Interface edits to a minibinder against a Triticinae E3 ubiquitin ligase

The target is an E3 ubiquitin protein ligase from Triticinae, or possibly one domain of it.

Target sequence: MYHDSKSDRRKDNLESSLTIHHLTEEENNLEANYDKLVEDVHQLFNAQEDRMVDFSYLQAKMQNVHVSDSVVSDMKAEMGKKDAEIFKLQEKYKVLMNLTQSQGTCIRNLKFNHLKEKEVLSTSTRNLQFQ

Starting design, an 86-residue minibinder: SKEELDEKRKQIIIKNIQFTAKLAKNHLKIIEESEDDLDSEETKEKMKTLREIIKIGTDVEKLSKLSKKEAAKLLNELGDALVKAL

A model of the two together, with the target as the first chain:
Amino acid sequence: MYHDSKSDRRKDNLESSLTIHHLTEEENNLEANYDKLVEDVHQLFNAQEDRMVDFSYLQAKMQNVHVSDSVVSDMKAEMGKKDAEIFKLQEKYKVLMNLTQSQGTCIRNLKFNHLKEKEVLSTSTRNLQFQ
Amino acid sequence: SKEELDEKRKQIIIKNIQFTAKLAKNHLKIIEESEDDLDSEETKEKMKTLREIIKIGTDVEKLSKLSKKEAAKLLNELGDALVKAL
């Protein structure tokens, strides 16, 4: 599979093939996109946390104040808006987590596949040495 | 055997393209069931994007004709599109 040439290009190719988890350019691009998805998960988690804090603040404020029915109604409407925002963030988080896990599994499977290729190459080289 | 390994790598990527389309299908269903204003331009654009992801990721015949490089590029493109449609 791996061909050794008498040039600097051959030396560069050999060094690349000795890396246990060497990925092709397109597979490295997949891993870079996976890293971006992980950052997006962190950002959505923080946004979800912020909205949950907003909801808790409004709930506590309503419980600690003896106010008219109209003010209570306005607070309940605002809490309903926050609840709807939390639901939307939770659904986005679920999709992003599933996508991120799928791409992570893809990358791990590609790395395992490349490791098997390297092991086959090492075995072939060892067998030639003992002929 | 390099050709055999490249085919296995391509199939790993295609499986993830198909899963991305499944996620888009599920998200589209949630939008249709829970969004209060389906007529907003933002929601219509998200639904259009989700439908396109589904169409591309479920076309088994076209996916089977892709090279490994093309499949990897498509996976990234569909993943990016799904994130933008969230």

All structures and binding outcomes here are computed predictions, and none comes from an experiment.

Relative to the starting design, A72->P/L75->N/N76->Q makes the predicted interaction with the target much weaker. All three sites lie in the binder's fourth helix and originally touch target L30, with N76 also hydrogen bonding to target N33 and the backbone of N29. The candidate has no reliable docked structure. Proline may disrupt the helix and asparagine removes a hydrophobic contact, but their effects cannot be separated.

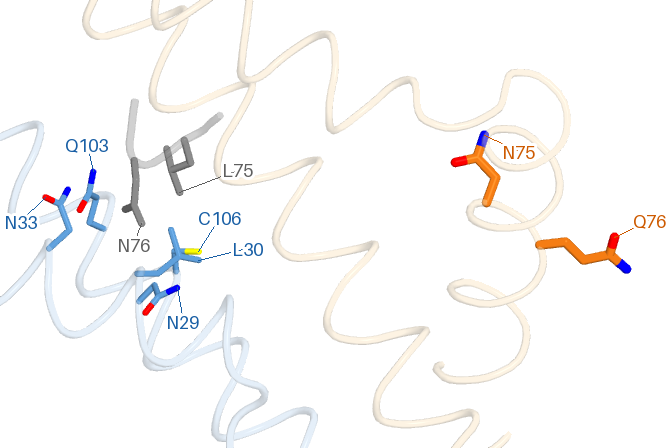
L75->N/N76->Q overlaid on the earlier pose near target N29, L30 and N33, with old side chains gray, new ones orange and target residues blue. In every panel, a dashed line is a polar contact in that particular model; the text follows the consensus of the predictions, so the two can differ.

Versus the running best, still the starting design, F19->V/K69->H/N76->F is predicted to bind worse. In the binder's first helix, V19 keeps the contact with target S102 but no longer reaches N98. F76 rests on target N33 but cannot form the asparagine's hydrogen bonds. H69 gains contact with target H22 and a hydrogen bond to E26, apparently too little to compensate.

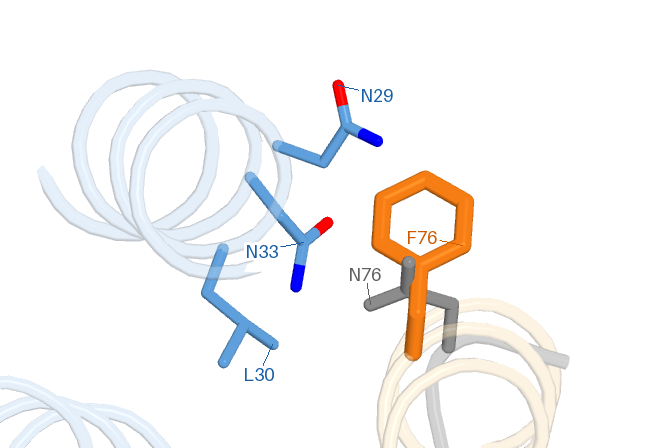
N76->F beside target N29, L30 and N33.

For the L5->V/I12->V candidate, the modelled interface binds worse. Both edits shorten hydrophobic side chains in the first helix. V5 still touches target E117, while V12 keeps C106 and N109 but loses L110. Binder I13 also separates from target L30, which suggests looser packing around these target leucines.

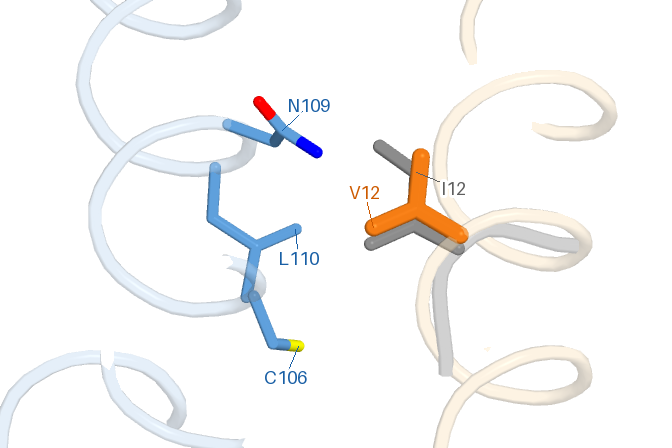
I12->V beside target C106, N109 and L110.

Here is what I13->K/K69->R/N76->S does to this binder: it lowers predicted affinity sharply. No dependable binding mode emerges. Lysine puts a charge where I13 meets target L30, and serine may be too short for the hydrogen bonds of N76. Either could matter more than the edit at K69, which only grazes target E26.

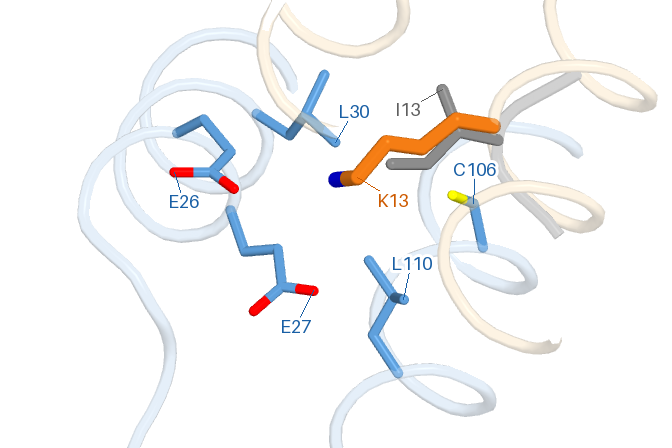
I13->K overlaid on the earlier pose near target E27, L30 and L110.

Relative to the running best, E35->D/L75->P makes the computed interaction far weaker. The binder's placement becomes uncertain. E35, in a loop, originally forms a salt bridge with target K88, and aspartate keeps that charge on a shorter arm. Proline is the likelier problem, since it replaces a leucine that contacts target L30 and interrupts helical hydrogen bonding.

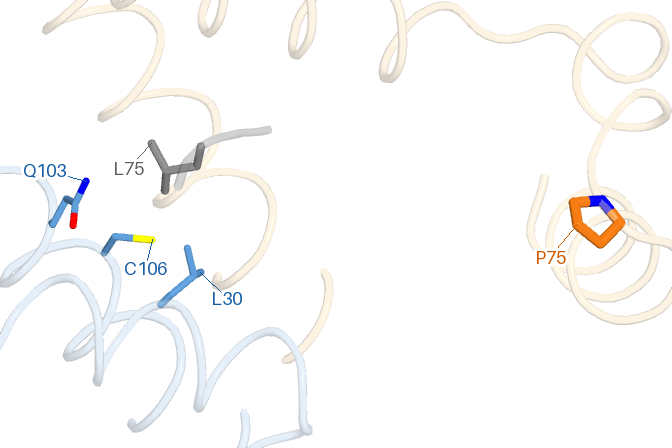
L75->P overlaid on the earlier pose near target L30, Q103 and C106.

Versus the running best, K68->R/D80->T is expected to bind about equally well. R68 keeps the salt bridge to target E26, loses that to E27 and gains contact with target L23. Residue 80 only brushes target N33 in either form. Retaining a positive charge beside this acidic patch may be why little changes. The starting design remains the running best.

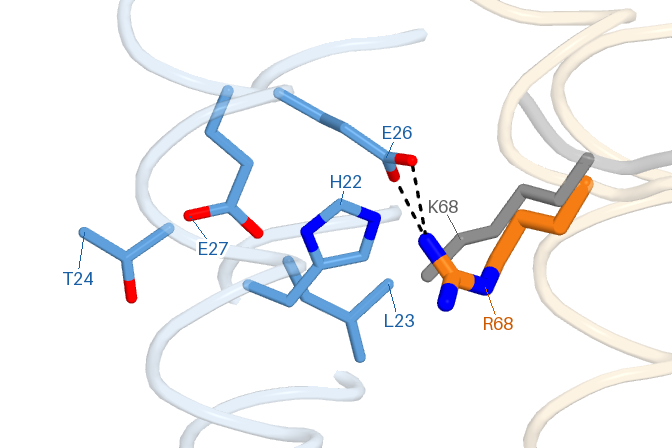
K68->R beside target L23, E26 and E27.

For the L86->Q candidate, the interface is predicted to bind much worse. The binder's terminal leucine sits against target K92 and V95, with a backbone hydrogen bond to K92. With glutamine, no convincing complex is obtained. This lone edit suggests that the site needs a nonpolar side chain, even though it lies at the end of the chain.

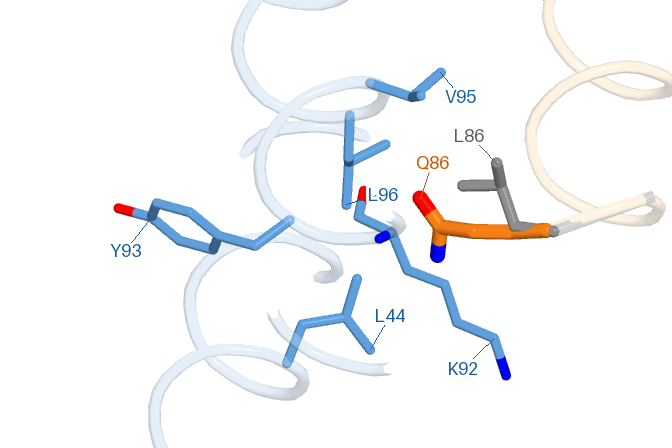
L86->Q overlaid on the earlier pose near target K92, V95 and L96.

Here is what N16->Q/L82->F does to the binder: it raises predicted affinity. Q16, in the first helix, keeps the hydrogen bond to target S102 and the contact with C106, and now also packs against S102. F82, in the fourth helix, reaches target L99 as well as V95. Binder I13 gains target L110 and binder L86 gains L96, although contacts of binder F19, H27 and I30 are lost. The larger side chains probably fill the interface better, though neither can be credited alone. Both edits are carried forward.

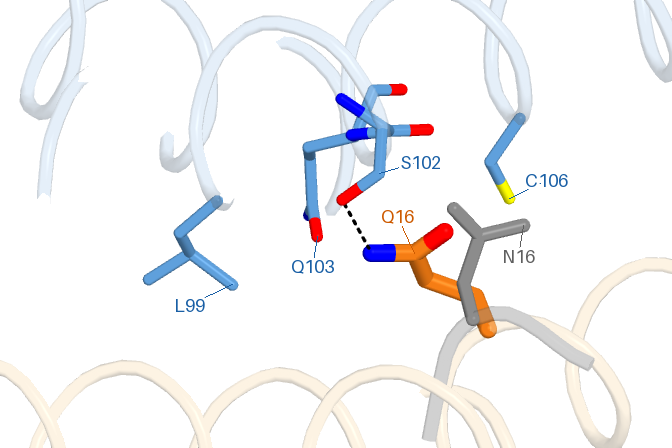
N16->Q beside target L99, S102 and C106.

Relative to the new running best, I13->V/L75->F/D80->T makes the modelled interaction much weaker. The candidate cannot be placed with confidence. I13 and L75 both meet target L30, so shrinking one and enlarging the other may spoil a close fit. D80 by now hydrogen bonds to target N33, so threonine may also cost more than it did earlier.

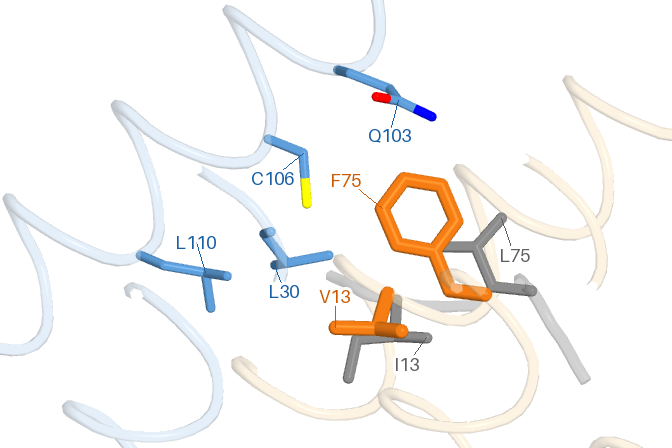
L75->F/I13->V beside target L30, C106 and L110.

Versus the running best, L86->A is predicted to bind far worse. Leucine here covers target V95 and L96, and the alanine candidate yields no trustworthy pose. Being nonpolar is apparently insufficient, and the side chain must also be large enough to reach this patch.

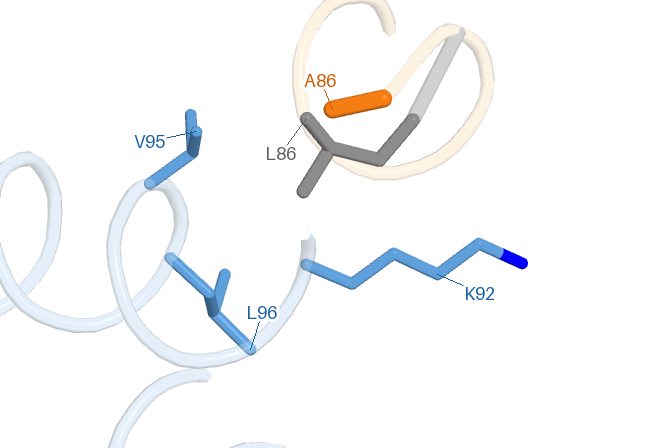
L86->A overlaid on the earlier pose near target K92, V95 and L96.

For the K68->L/L86->F candidate, the computed interface binds much worse. L68 gives up the salt bridges to target E26 and E27 and makes no lasting contact. F86 keeps target V95 and L96 and adds K92, but binder A72 loses its contact with target L30 and binder N76 its packing against N33. The missing charge is a plausible cause, although the ring may also shift the binder.

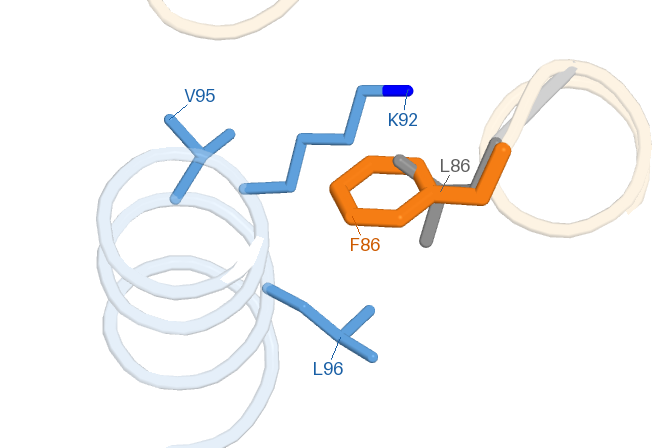
L86->F near target K92, V95 and L96, with the old binder overlaid on the new pose.

Here is what R9->N does to the binder: it increases predicted affinity. In the first helix, arginine contacts target L110, hydrogen bonds to N113 and H114, and forms a salt bridge with E117. Asparagine keeps L110 and the bond to N113, gives up H114 and E117, and adds a hydrogen bond to target E27. Binder L5 also gains contact with target N113. A compact amide linking two distant stretches of the target sequence seems to suit this site better than a long charged chain. The edit is carried forward.

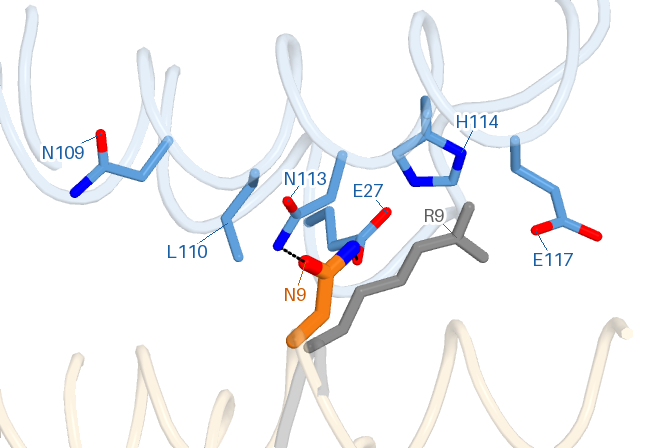
R9->N beside target E27, L110, N113 and E117.

Relative to the updated running best, L86->M makes the predicted interaction weaker. Methionine keeps target V95 and makes packing and backbone hydrogen-bond contacts with K92, but loses L96. Binder D80 also loses its hydrogen bond to target N33, while binder N76 gains one. The penalty is smaller than for glutamine or alanine, consistent with a need for hydrophobic bulk that branched leucine supplies best.

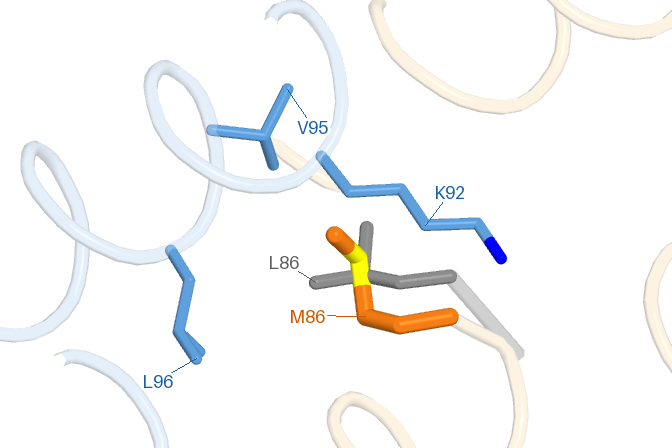
L86->M beside target K92, V95 and L96.

Versus the running best, Q16->A/L23->Y is expected to bind much worse. A16 still touches target C106 but loses both the hydrogen bond and the packing at S102. Y23 meets target N98 and L99, as leucine did. The lost S102 interaction is the most visible explanation, though a poor fit of the tyrosine cannot be excluded.

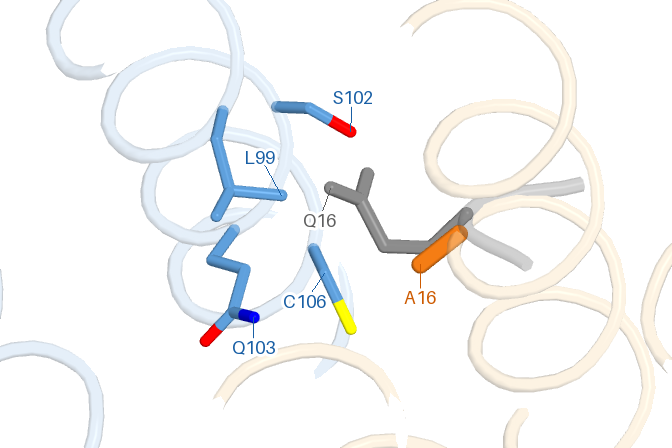
Q16->A beside target L99, S102 and C106.

For the L5->S/N9->Q/N76->L candidate, the interface is modelled to bind far worse. Its docking is unresolved. Serine removes most of the side chain lying against target N113, H114 and E117, glutamine lengthens the amide that links target E27 and N113, and leucine cannot hydrogen bond to the N29 backbone through its side chain. Any of these could contribute.

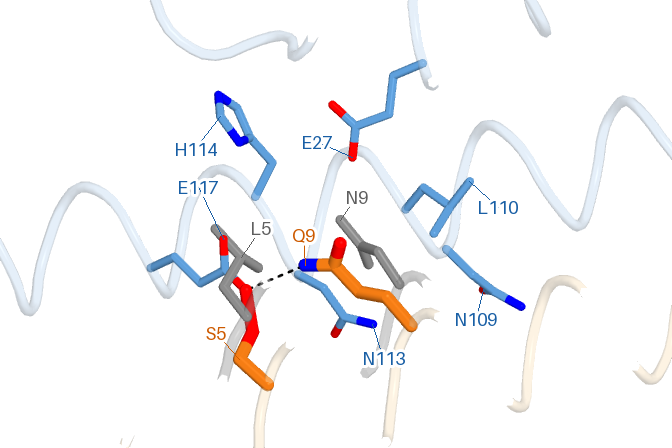
N9->Q/L5->S beside target E27, N113, H114 and E117.

Here is what L5->F/A72->F/L75->Q does to the binder: it greatly lowers predicted affinity. No credible bound arrangement is found. A72 sits against target E26 and L30, where a ring may not fit, and Q75 brings a polar group to the same leucine. The effect of F5, which replaces the leucine beside target N113, H114 and E117, remains unknown.

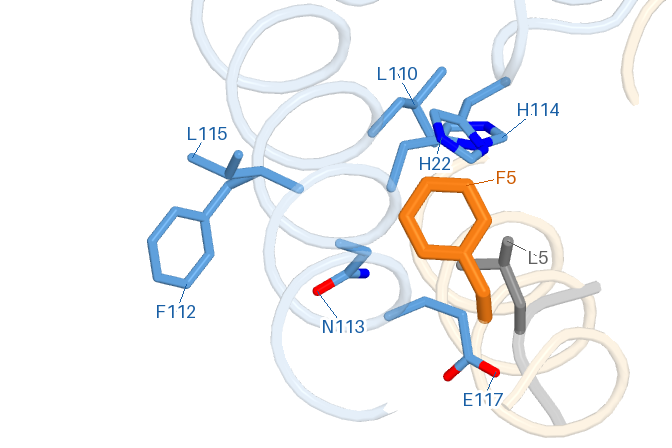
L5->F overlaid on the earlier pose near target N113, H114 and E117.

Relative to the running best, N9->L/Q16->Y/L86->E makes the computed interaction much weaker. The model does not settle on a pose. The edits remove the amides that bond to target E27, N113 and S102, and introduce a charge at the site facing target V95 and L96. Given the earlier single edits at position 86, glutamate alone might be enough to explain the decline.

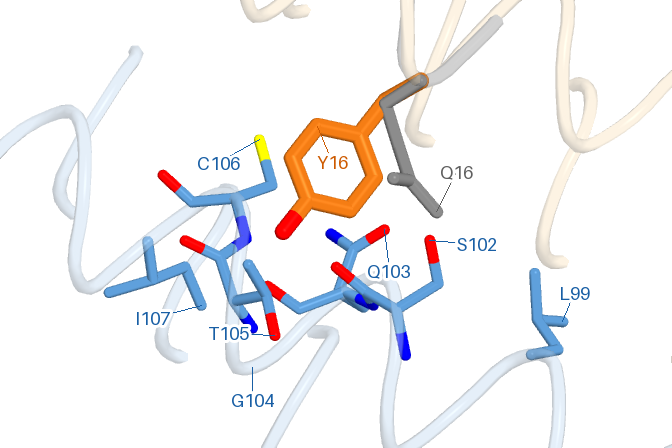
Q16->Y overlaid on the earlier pose near target S102, Q103 and C106.

Versus the running best, E4->K/I30->K/G79->T is predicted to bind better. None of these binder sites previously holds a stable contact. K30, in the first helix, now forms a salt bridge with target E91, and T79, in the fourth, packs against target L37. K4 remains out of contact. Binder N76 regains its hydrogen bond to target N33, while binder L23 loses N98. The gain plausibly comes from extending the interface, though no edit is isolated. All three are carried forward.

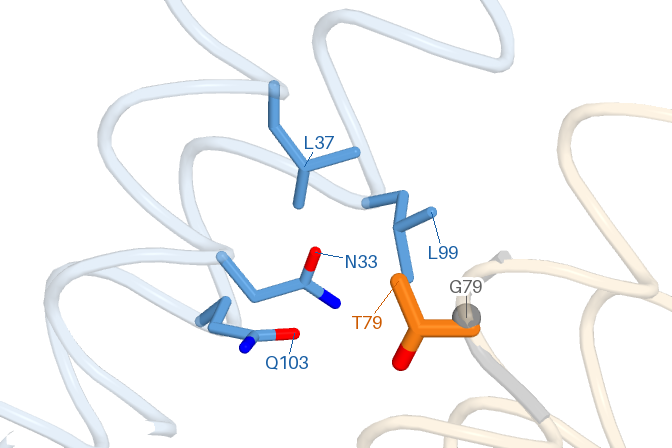
G79->T beside target N33, L37 and L99.

For the L5->D/N9->K/F19->W candidate, the predicted interface binds worse. D5 loses target N113 and H114 and places a negative charge near E117, which is probably repulsive. K9 keeps target L110 and forms a salt bridge with E27 but lacks the bond to N113. W19 touches target S102, as phenylalanine did. The edits are not retained.

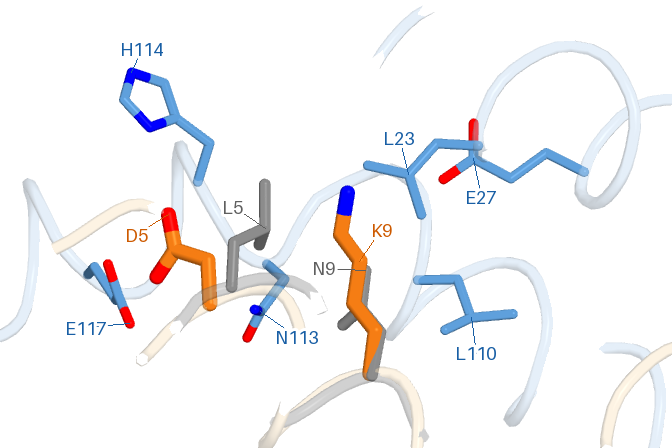
N9->K/L5->D near target E27, N113 and E117, with the old binder overlaid on the new pose.

The best design overall combines E4->K/R9->N/N16->Q/I30->K/G79->T/L82->F. It is predicted to bind far better than the starting design, and its interface is modelled with confidence.

Final sequence: SKEKLDEKNKQIIIKQIQFTAKLAKNHLKKIEESEDDLDSEETKEKMKTLREIIKIGTDVEKLSKLSKKEAAKLLNELTDAFVKAL

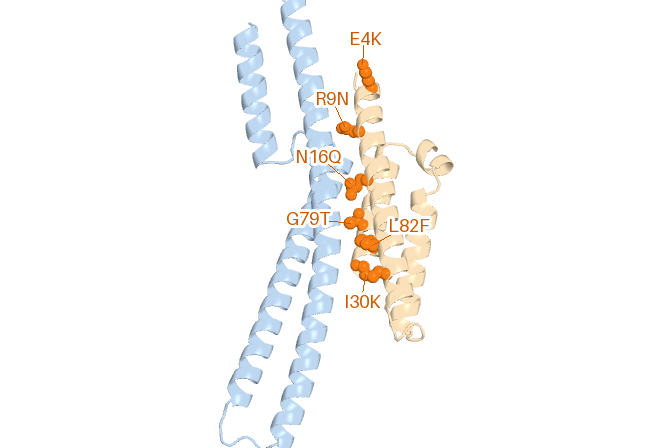
The whole final complex, with the target pale blue, the binder pale orange and side chains that differ from the start as orange spheres.

The predictions favor a binder whose first and fourth helices cover the target's hydrophobic patches with closely fitted side chains. Binder I12 and I13 meet target L110, while I13, a small A72 and L75 surround target L30. Binder L5 lies against target N113, H114 and E117, and T79 reaches L37. Binder L23, F82 and L86 cover the patch formed by target V95, L96 and L99, where leucine outperforms every replacement tried at position 86.

Among polar contacts, the predictions favor amides at binder N9, for target E27 and N113, at Q16, for S102, and at N76, for N29 and N33. They also favor positive charges at binder position 68, facing target E26 and E27, and position 30, facing E91. They argue against proline in the fourth helix, polar or undersized residues on the hydrophobic patches, a large ring at position 72 and an acidic residue beside target E117. Only the preferences at positions 9 and 86 rest on single edits, and the others are inferred from edits made together.